# Designing a minibinder for a Pseudoalteromonas Ig-like domain-containing protein

Target sequence: MKYTLAISALLASCATSAQVKVSVDPTECKQMGLYGEIAYEEAGVTNVSTTHELKLRCPIPNPNGKQFSSLEIWKNPHRTVYCSLVRRHWEHYANKPTLNVKDFTLSSYPGFLLQSVSASGIGGSDRDIGTAYHFECRIPAKSGNNQSYLGAYTYIFN

Starting minibinder: VDEFYWLDPNQEYSNPERNRLRDAARERWRRGDYSPFEFNGKTYTVVPSDDPDPDSPFMVRRLS

Structure prediction before any mutation:
Amino acid sequence: MKYTLAISALLASCATSAQVKVSVDPTECKQMGLYGEIAYEEAGVTNVSTTHELKLRCPIPNPNGKQFSSLEIWKNPHRTVYCSLVRRHWEHYANKPTLNVKDFTLSSYPGFLLQSVSASGIGGSDRDIGTAYHFECRIPAKSGNNQSYLGAYTYIFN
Amino acid sequence: VDEFYWLDPNQEYSNPERNRLRDAARERWRRGDYSPFEFNGKTYTVVPSDDPDPDSPFMVRRLS
């Protein structure tokens, strides 16, 4: 009586989670606040106001279950632009979300360049239900022919 | 290296140091005090916004 049962004791190795890497068109960015004047042009998103700074907010959809790792932005500012990576977290019974923020700048240089921004040190748990990400930049007013643009951006979760 | 902080006067940050820096900077901004100040061993100034947006009345720039 020979029954050979090959019982494979498989070690359940969870496959490593795949990276999420998504490129976003700048038409997804929105104007926040009352001042500045957003415009969507062939070169990218810009501020066409000559008198007011634009507060620009660009979404970073949370895939859940992965950690926000980095952001890559095509930029063409006419002067230094001040930006922040933002994690907003809503909790039950709270009146408003709490924020984790990592500040960064976009340096000016002739033409479009790709700039990488690490999300390291933003804080918080990236796996929490009720968490949303964006980045936000203050785009300067036009000055003569000088005008600041953002192009596409790519967000990365690991 | 220059650091700056976008500090929303109506937000609660998870980092309590950022909340305290925002509060200190807001009091200085309200009285028009743009002189350097010390906070946690670092030197900052208040930079008023050119835009009268009530959600963005100032920034804080690190000097050292």

Nothing here is measured in a laboratory: every structure and outcome is a computed prediction.

## The binder's helix and loops

Design 1 changes the starting binder with R18G in helix 1 and S49A in a loop, and is predicted to be deleterious. Neither version has a reliable placement on the target, so contacts cannot explain the difference. The starting sequence remains the current lead.

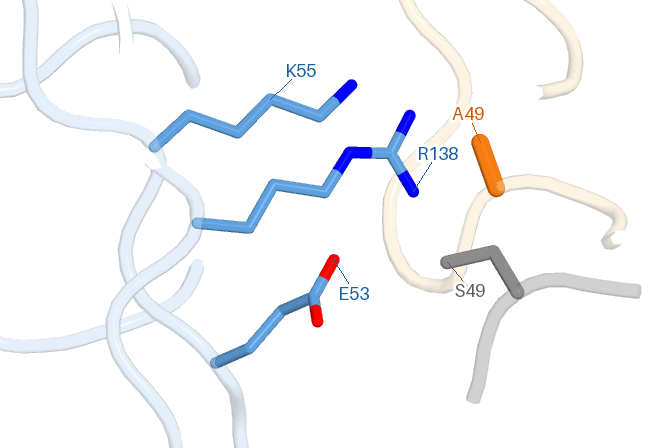
S49A near target E53, K55 and R138, with the old side chain gray, the new one orange and target residues blue. Only one of the repeated predictions is pictured each time, with dashes for its possible hydrogen bonds; the text follows the consensus of the predictions, so the two can differ.

Design 2 brings the loop changes Q11R and E12S, which are predicted to improve binding. The binder now has a credible pose. Its R11 lies against target L99 and forms a salt bridge with E136, despite the nearby positive charge of target R57, while binder S12 grazes L99. Adding a cation and removing an anion may suit the area around E136, though neither change is tested alone. This becomes the current lead.

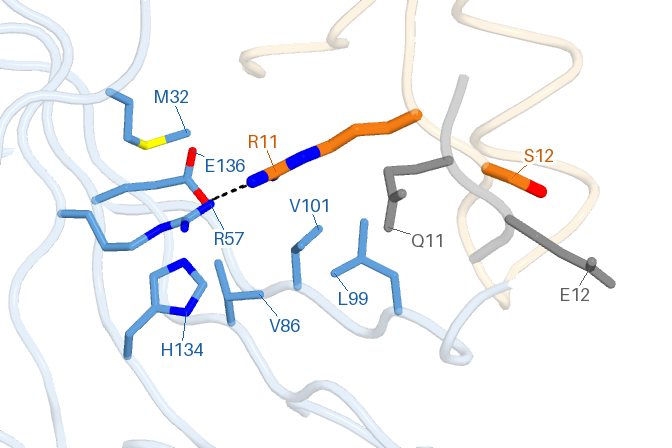
Q11R and E12S among target R57, V86, L99, V101, H134 and E136.

## Around target K55 and Y82

Design 3, with P57S in a loop and M59L in strand 4, is predicted to be strongly advantageous. Binder P57 has no consistent partner, whereas serine hydrogen bonds to target K55 through both backbone and side chain. L59 keeps methionine's contact with target Y82 and adds R138.

The pose also shifts: binder F4 gains target D103, F104 and T105, binder Y5 loses its close contact with D103, and binder D51 leaves target E53 and R79. The benefit may draw on either change and on this rearrangement. Both changes carry forward in the current lead.

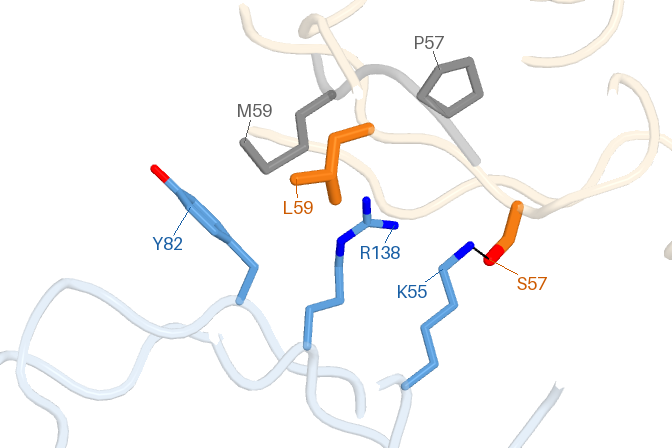
M59L and P57S beside target K55, Y82 and R138.

In design 4, F4M in strand 1 and S49P in a loop are predicted to impair binding. Methionine retains only Y82 of the target surface that phenylalanine covers, and proline loses serine's light touch on target E53 and R138. Binder D50 gains a salt bridge to target R79, but binder N10 loses its backbone hydrogen bond to target K96, and binder D50 and D51 slip off target H52 and Y35. The thinner interface may explain the decline.

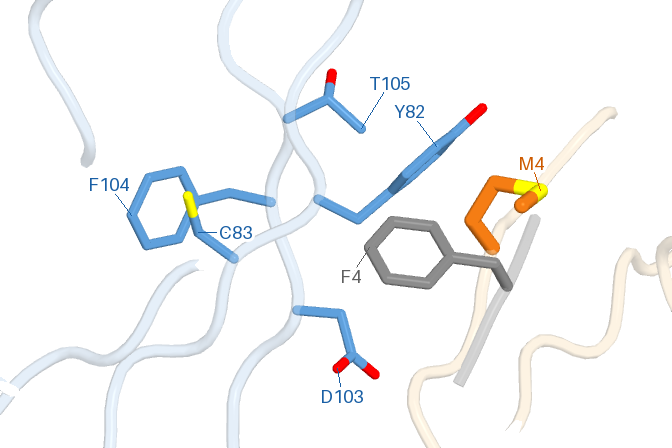
F4M with target Y82, C83, D103, F104 and T105.

Design 5 pairs D51F in a loop with L59E in strand 4, a combination predicted to be severely damaging. No trustworthy pose remains. In the current lead, D51 rests on target Y35 and forms a salt bridge with K55, which phenylalanine cannot do. Glutamate also puts a charge where leucine meets the ring of target Y82. Either could be costly.

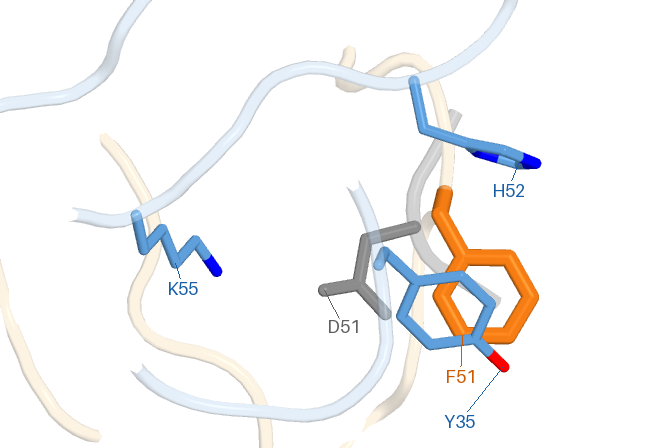
D51F, laid onto the earlier pose, near target Y35, H52 and K55.

## The target's L99 strand and the K55 region

Design 6 carries Y13L in a loop and F58H in strand 4, and is predicted to impair binding greatly. The binder's placement becomes uncertain. Y13 normally covers target L99 and V101, a hydrophobic patch that may prefer a broad ring. F58 only brushes target R138, so any cost there might come through the binder's own fold.

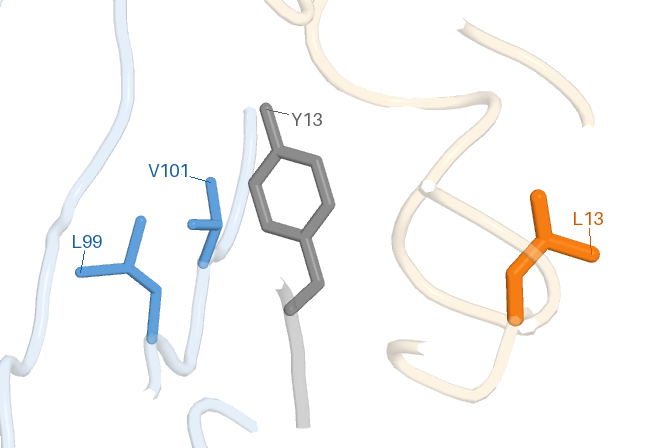
Y13L, laid onto the earlier pose, beside target L99 and V101.

The loop changes Y13I and D51M in design 7 are predicted to be highly deleterious. Isoleucine still reaches target L99 and V101, but methionine trades the K55 salt bridge and Y35 contact for a contact with target T51. Binder D50 leaves target H52 and pairs with R79, while binder N10 and S57 lose backbone hydrogen bonds to target K96 and K55. Weaker anchoring at K55 is a plausible cause.

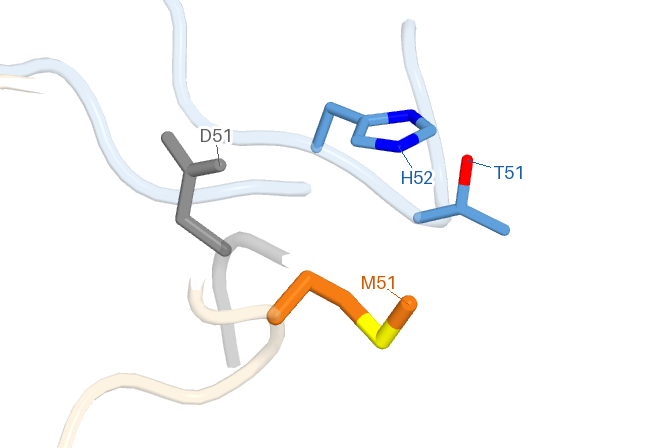
D51M near target T51 and H52, with the old binder laid onto the new pose.

Design 8 makes the loop changes S12P and P52E, and is predicted to be very damaging. P12 keeps serine's backbone hydrogen bond with target L99, and E52, like proline, sits against target Y35. A hydrogen bond to target K55 passes from binder S57 to S56, and binder D50 nears the like-charged target E53. These small differences explain little of so large a loss.

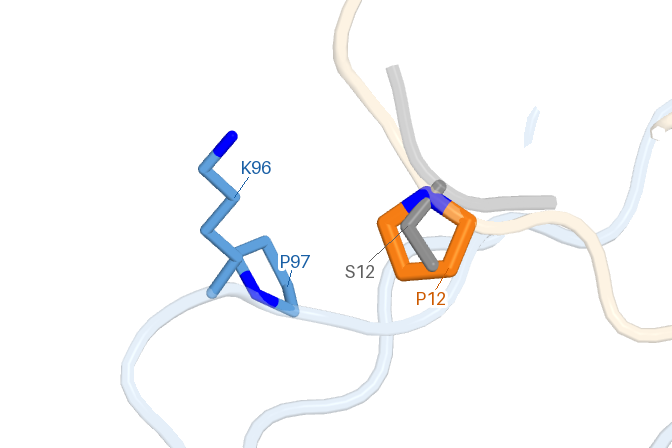
S12P near target K96 and P97.

## The surface around target C83

Design 9 combines W6F in strand 1 with S14D in a loop, and is predicted to impair binding sharply. Tryptophan spans target K55, C83, E136, C137 and R138. The smaller phenylalanine keeps only C83 and the backbone hydrogen bond to target D103. D14 preserves the backbone pairing with target L99 but lacks serine's additional hydrogen bonds to that backbone and to N100. Binder D50 and D51 also approach target E53, where repulsion may add to the cost.

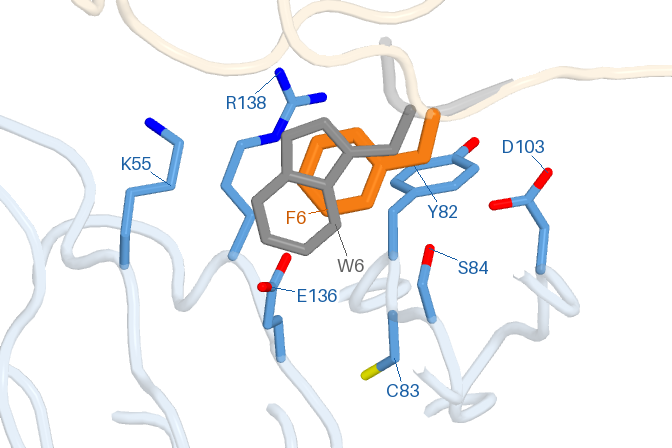
W6F amid target K55, Y82, C83, D103, E136 and R138.

For design 10, W6P in strand 1 and L59M in strand 4 are predicted to be strongly deleterious. The complex has no dependable arrangement. Proline removes tryptophan's large ring and the backbone NH, and fits strands poorly. Methionine at 59 is compatible with a pose in design 2, so suspicion falls mainly on W6P, although it is not isolated.

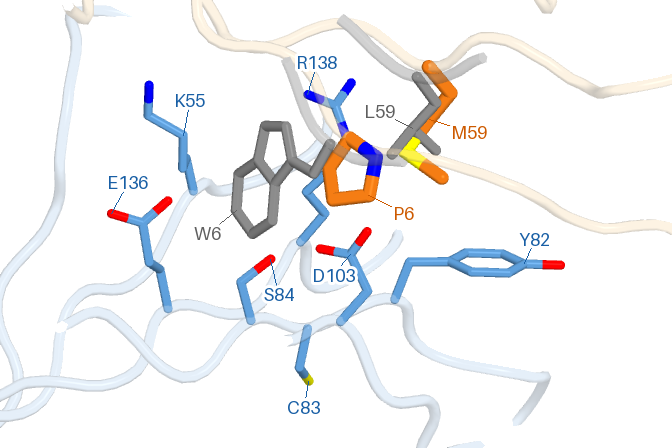
W6P and L59M with target K55, Y82, C83, D103, E136 and R138.

## Target H52, R79 and Y82

Design 11 introduces Y5K in strand 1 and D50E in a loop, and is predicted to be beneficial. Binder position 5 only skims target D103 with either side chain. D50 contacts just target H52, whereas E50 touches H52 and E53, makes a backbone hydrogen bond to H52, forms a salt bridge with R79 and hydrogen bonds to the backbone of A141.

Binder S49 gains hydrogen bonds to target E53 and R138, though binder D51 leaves target Y35 and nears the negative E53. Glutamate's extra reach is a likely contributor, but Y5K may matter too. The current lead takes on both changes.

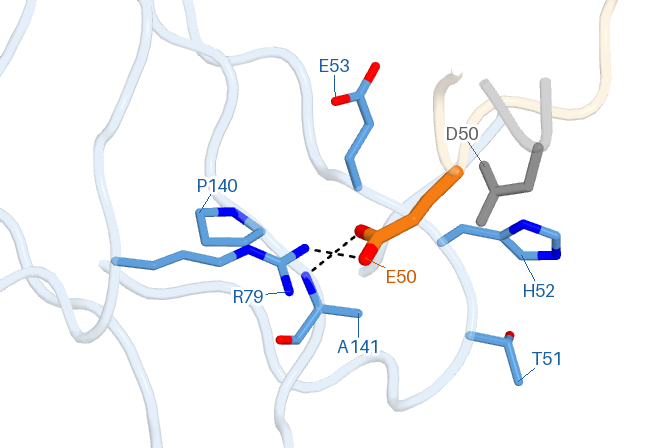
D50E among target H52, E53, R79, P140 and A141.

In design 12, F4L in strand 1 and F58I in strand 4 are predicted to do major damage. The pose can no longer be trusted. In the current lead, F4 rests against target Y82 and F58 just reaches target R138. Losing both rings may weaken aromatic packing at Y82, the binder's fold, or both.

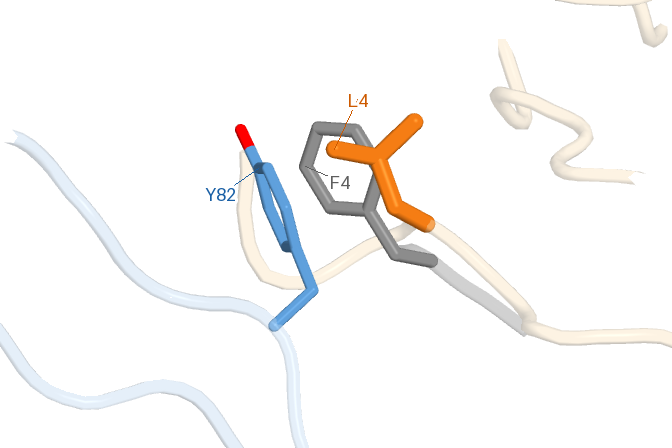
F4L beside target Y82.

## Charged and aromatic contacts across the interface

Design 13, with R11L in a loop and R18H in helix 1, is predicted to be heavily deleterious. No convincing complex forms. The current lead's arginines do parallel jobs: R11 lies along target L99 and pairs with E136, while R18 lies along V101 and pairs with D103. Leucine is uncharged and histidine is shorter and mostly neutral, so both salt bridges are probably forfeited.

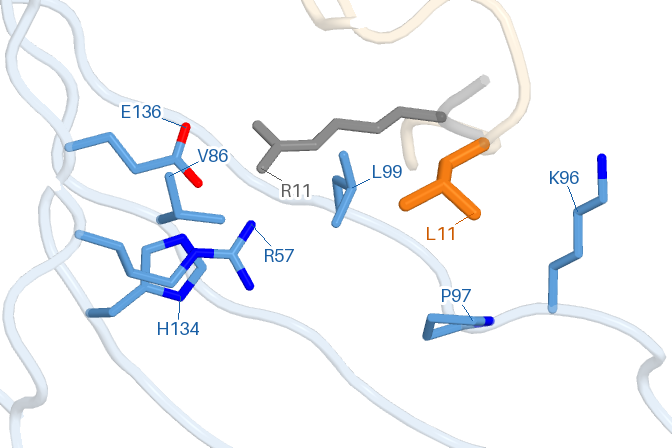
R11L with target R57, V86, L99, H134 and E136.

F4W in strand 1 and S56A in a loop make up design 14, which is predicted to impair binding substantially. Tryptophan keeps target Y82 and adds T105, but alanine cannot make serine's hydrogen bond to target K55. Binder W6, S12 and S49 also lose hydrogen bonds to target D103, L99 and R138, respectively. The bulkier ring may nudge the binder out of position.

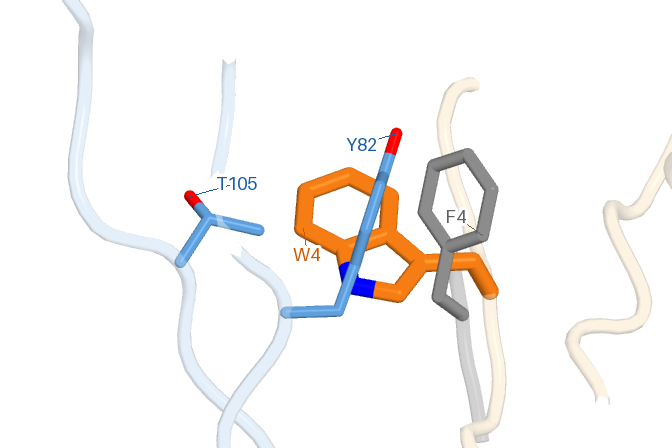
F4W next to target Y82 and T105.

Design 15 tries Y13K in a loop and F58S in strand 4, and the pair is predicted to be severely damaging. The binding position is again unresolved. Lysine replaces the ring over target L99 and V101 with a flexible, charged chain. Serine removes a large hydrophobic group that has little contact with the target but may support the binder's fold.

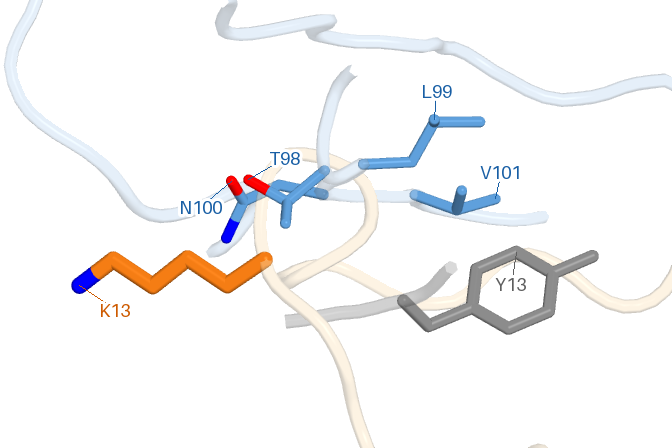
Y13K, laid onto the earlier pose, along target T98, L99, N100 and V101.

Design 16 has K5N in strand 1 and E50R in a loop, and is predicted to be deeply deleterious. It yields no reliable pose. K5 has only a marginal contact with target D103 to lose. E50 holds a network involving target H52, R79 and A141, and reversing its charge would plausibly turn attraction to R79 into repulsion.

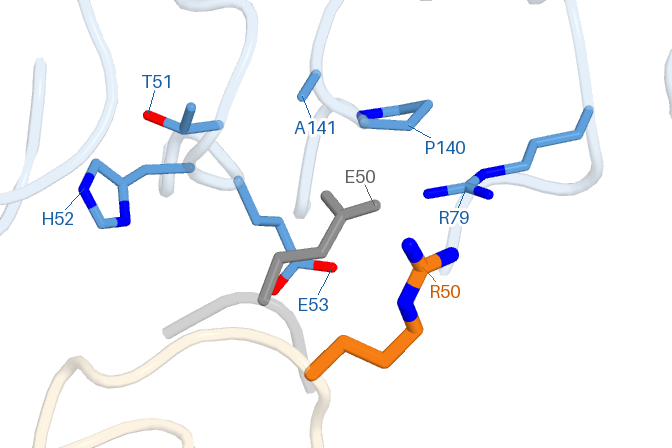
E50R near target H52, E53, R79, P140 and A141.

In design 17, S12T in a loop and L59K in strand 4 are predicted to impair binding by a wide margin. Threonine keeps the backbone hydrogen bond with target L99. Lysine only grazes target Y82 and loses leucine's contact with R138, whose positive charge may repel it. Binder W6 also comes away from target K55, C83 and E136, suggesting that L59 helps seat it.

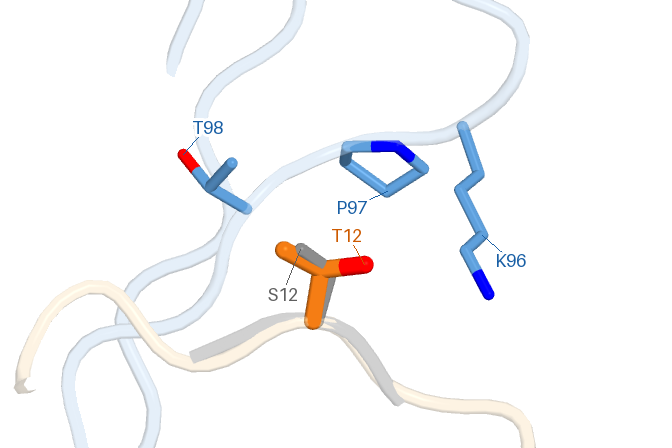
S12T near target K96, P97 and T98.

## What the predictions favor

The best binder is design 11, carrying Y5K, Q11R, E12S, D50E, P57S and M59L. It has a confidently modelled interface and is predicted to bind far better than the start.

Final sequence: VDEFKWLDPNRSYSNPERNRLRDAARERWRRGDYSPFEFNGKTYTVVPSEDPDPDSSFLVRRLS

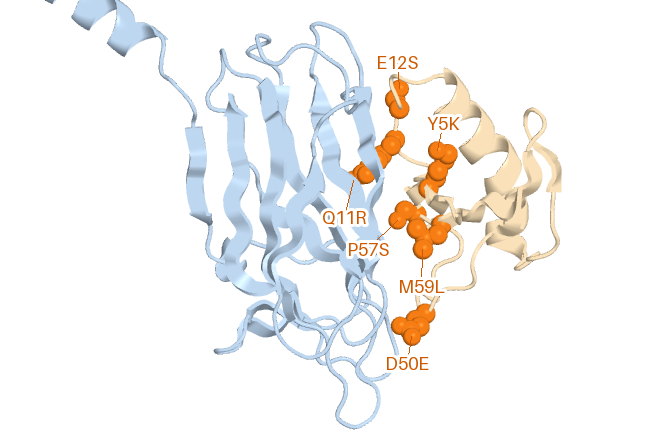
The final complex, with the target pale blue, the binder pale orange and side chains that differ from the start as orange spheres.

Because changes come in pairs, preferences at single positions are inferences. The predictions favor a large aromatic at binder position 6, with W6 spanning the target surface around C83, supported by F4 and L59 against target Y82. Along the target's L99 strand, they favor the backbone pairing of binder S12 and S14, the ring of Y13, and long cations at binder positions 11 and 18 that reach target E136 and D103.

On the binder's other contact loop, they favor acids and small hydrogen-bonding side chains. Binder E50 reaches target R79, while binder D51, S56 and S57 gather around target K55. Binder S49 bonds to target E53 and R138, and binder P52 rests on target Y35 and H52.

The predictions argue against shrinking binder W6, resizing F4, charging position 59, or removing the charges at 11, 18, 50 and 51. Binder F58 also seems worth keeping despite its slight contact, since every design that replaces it loses a reliable pose.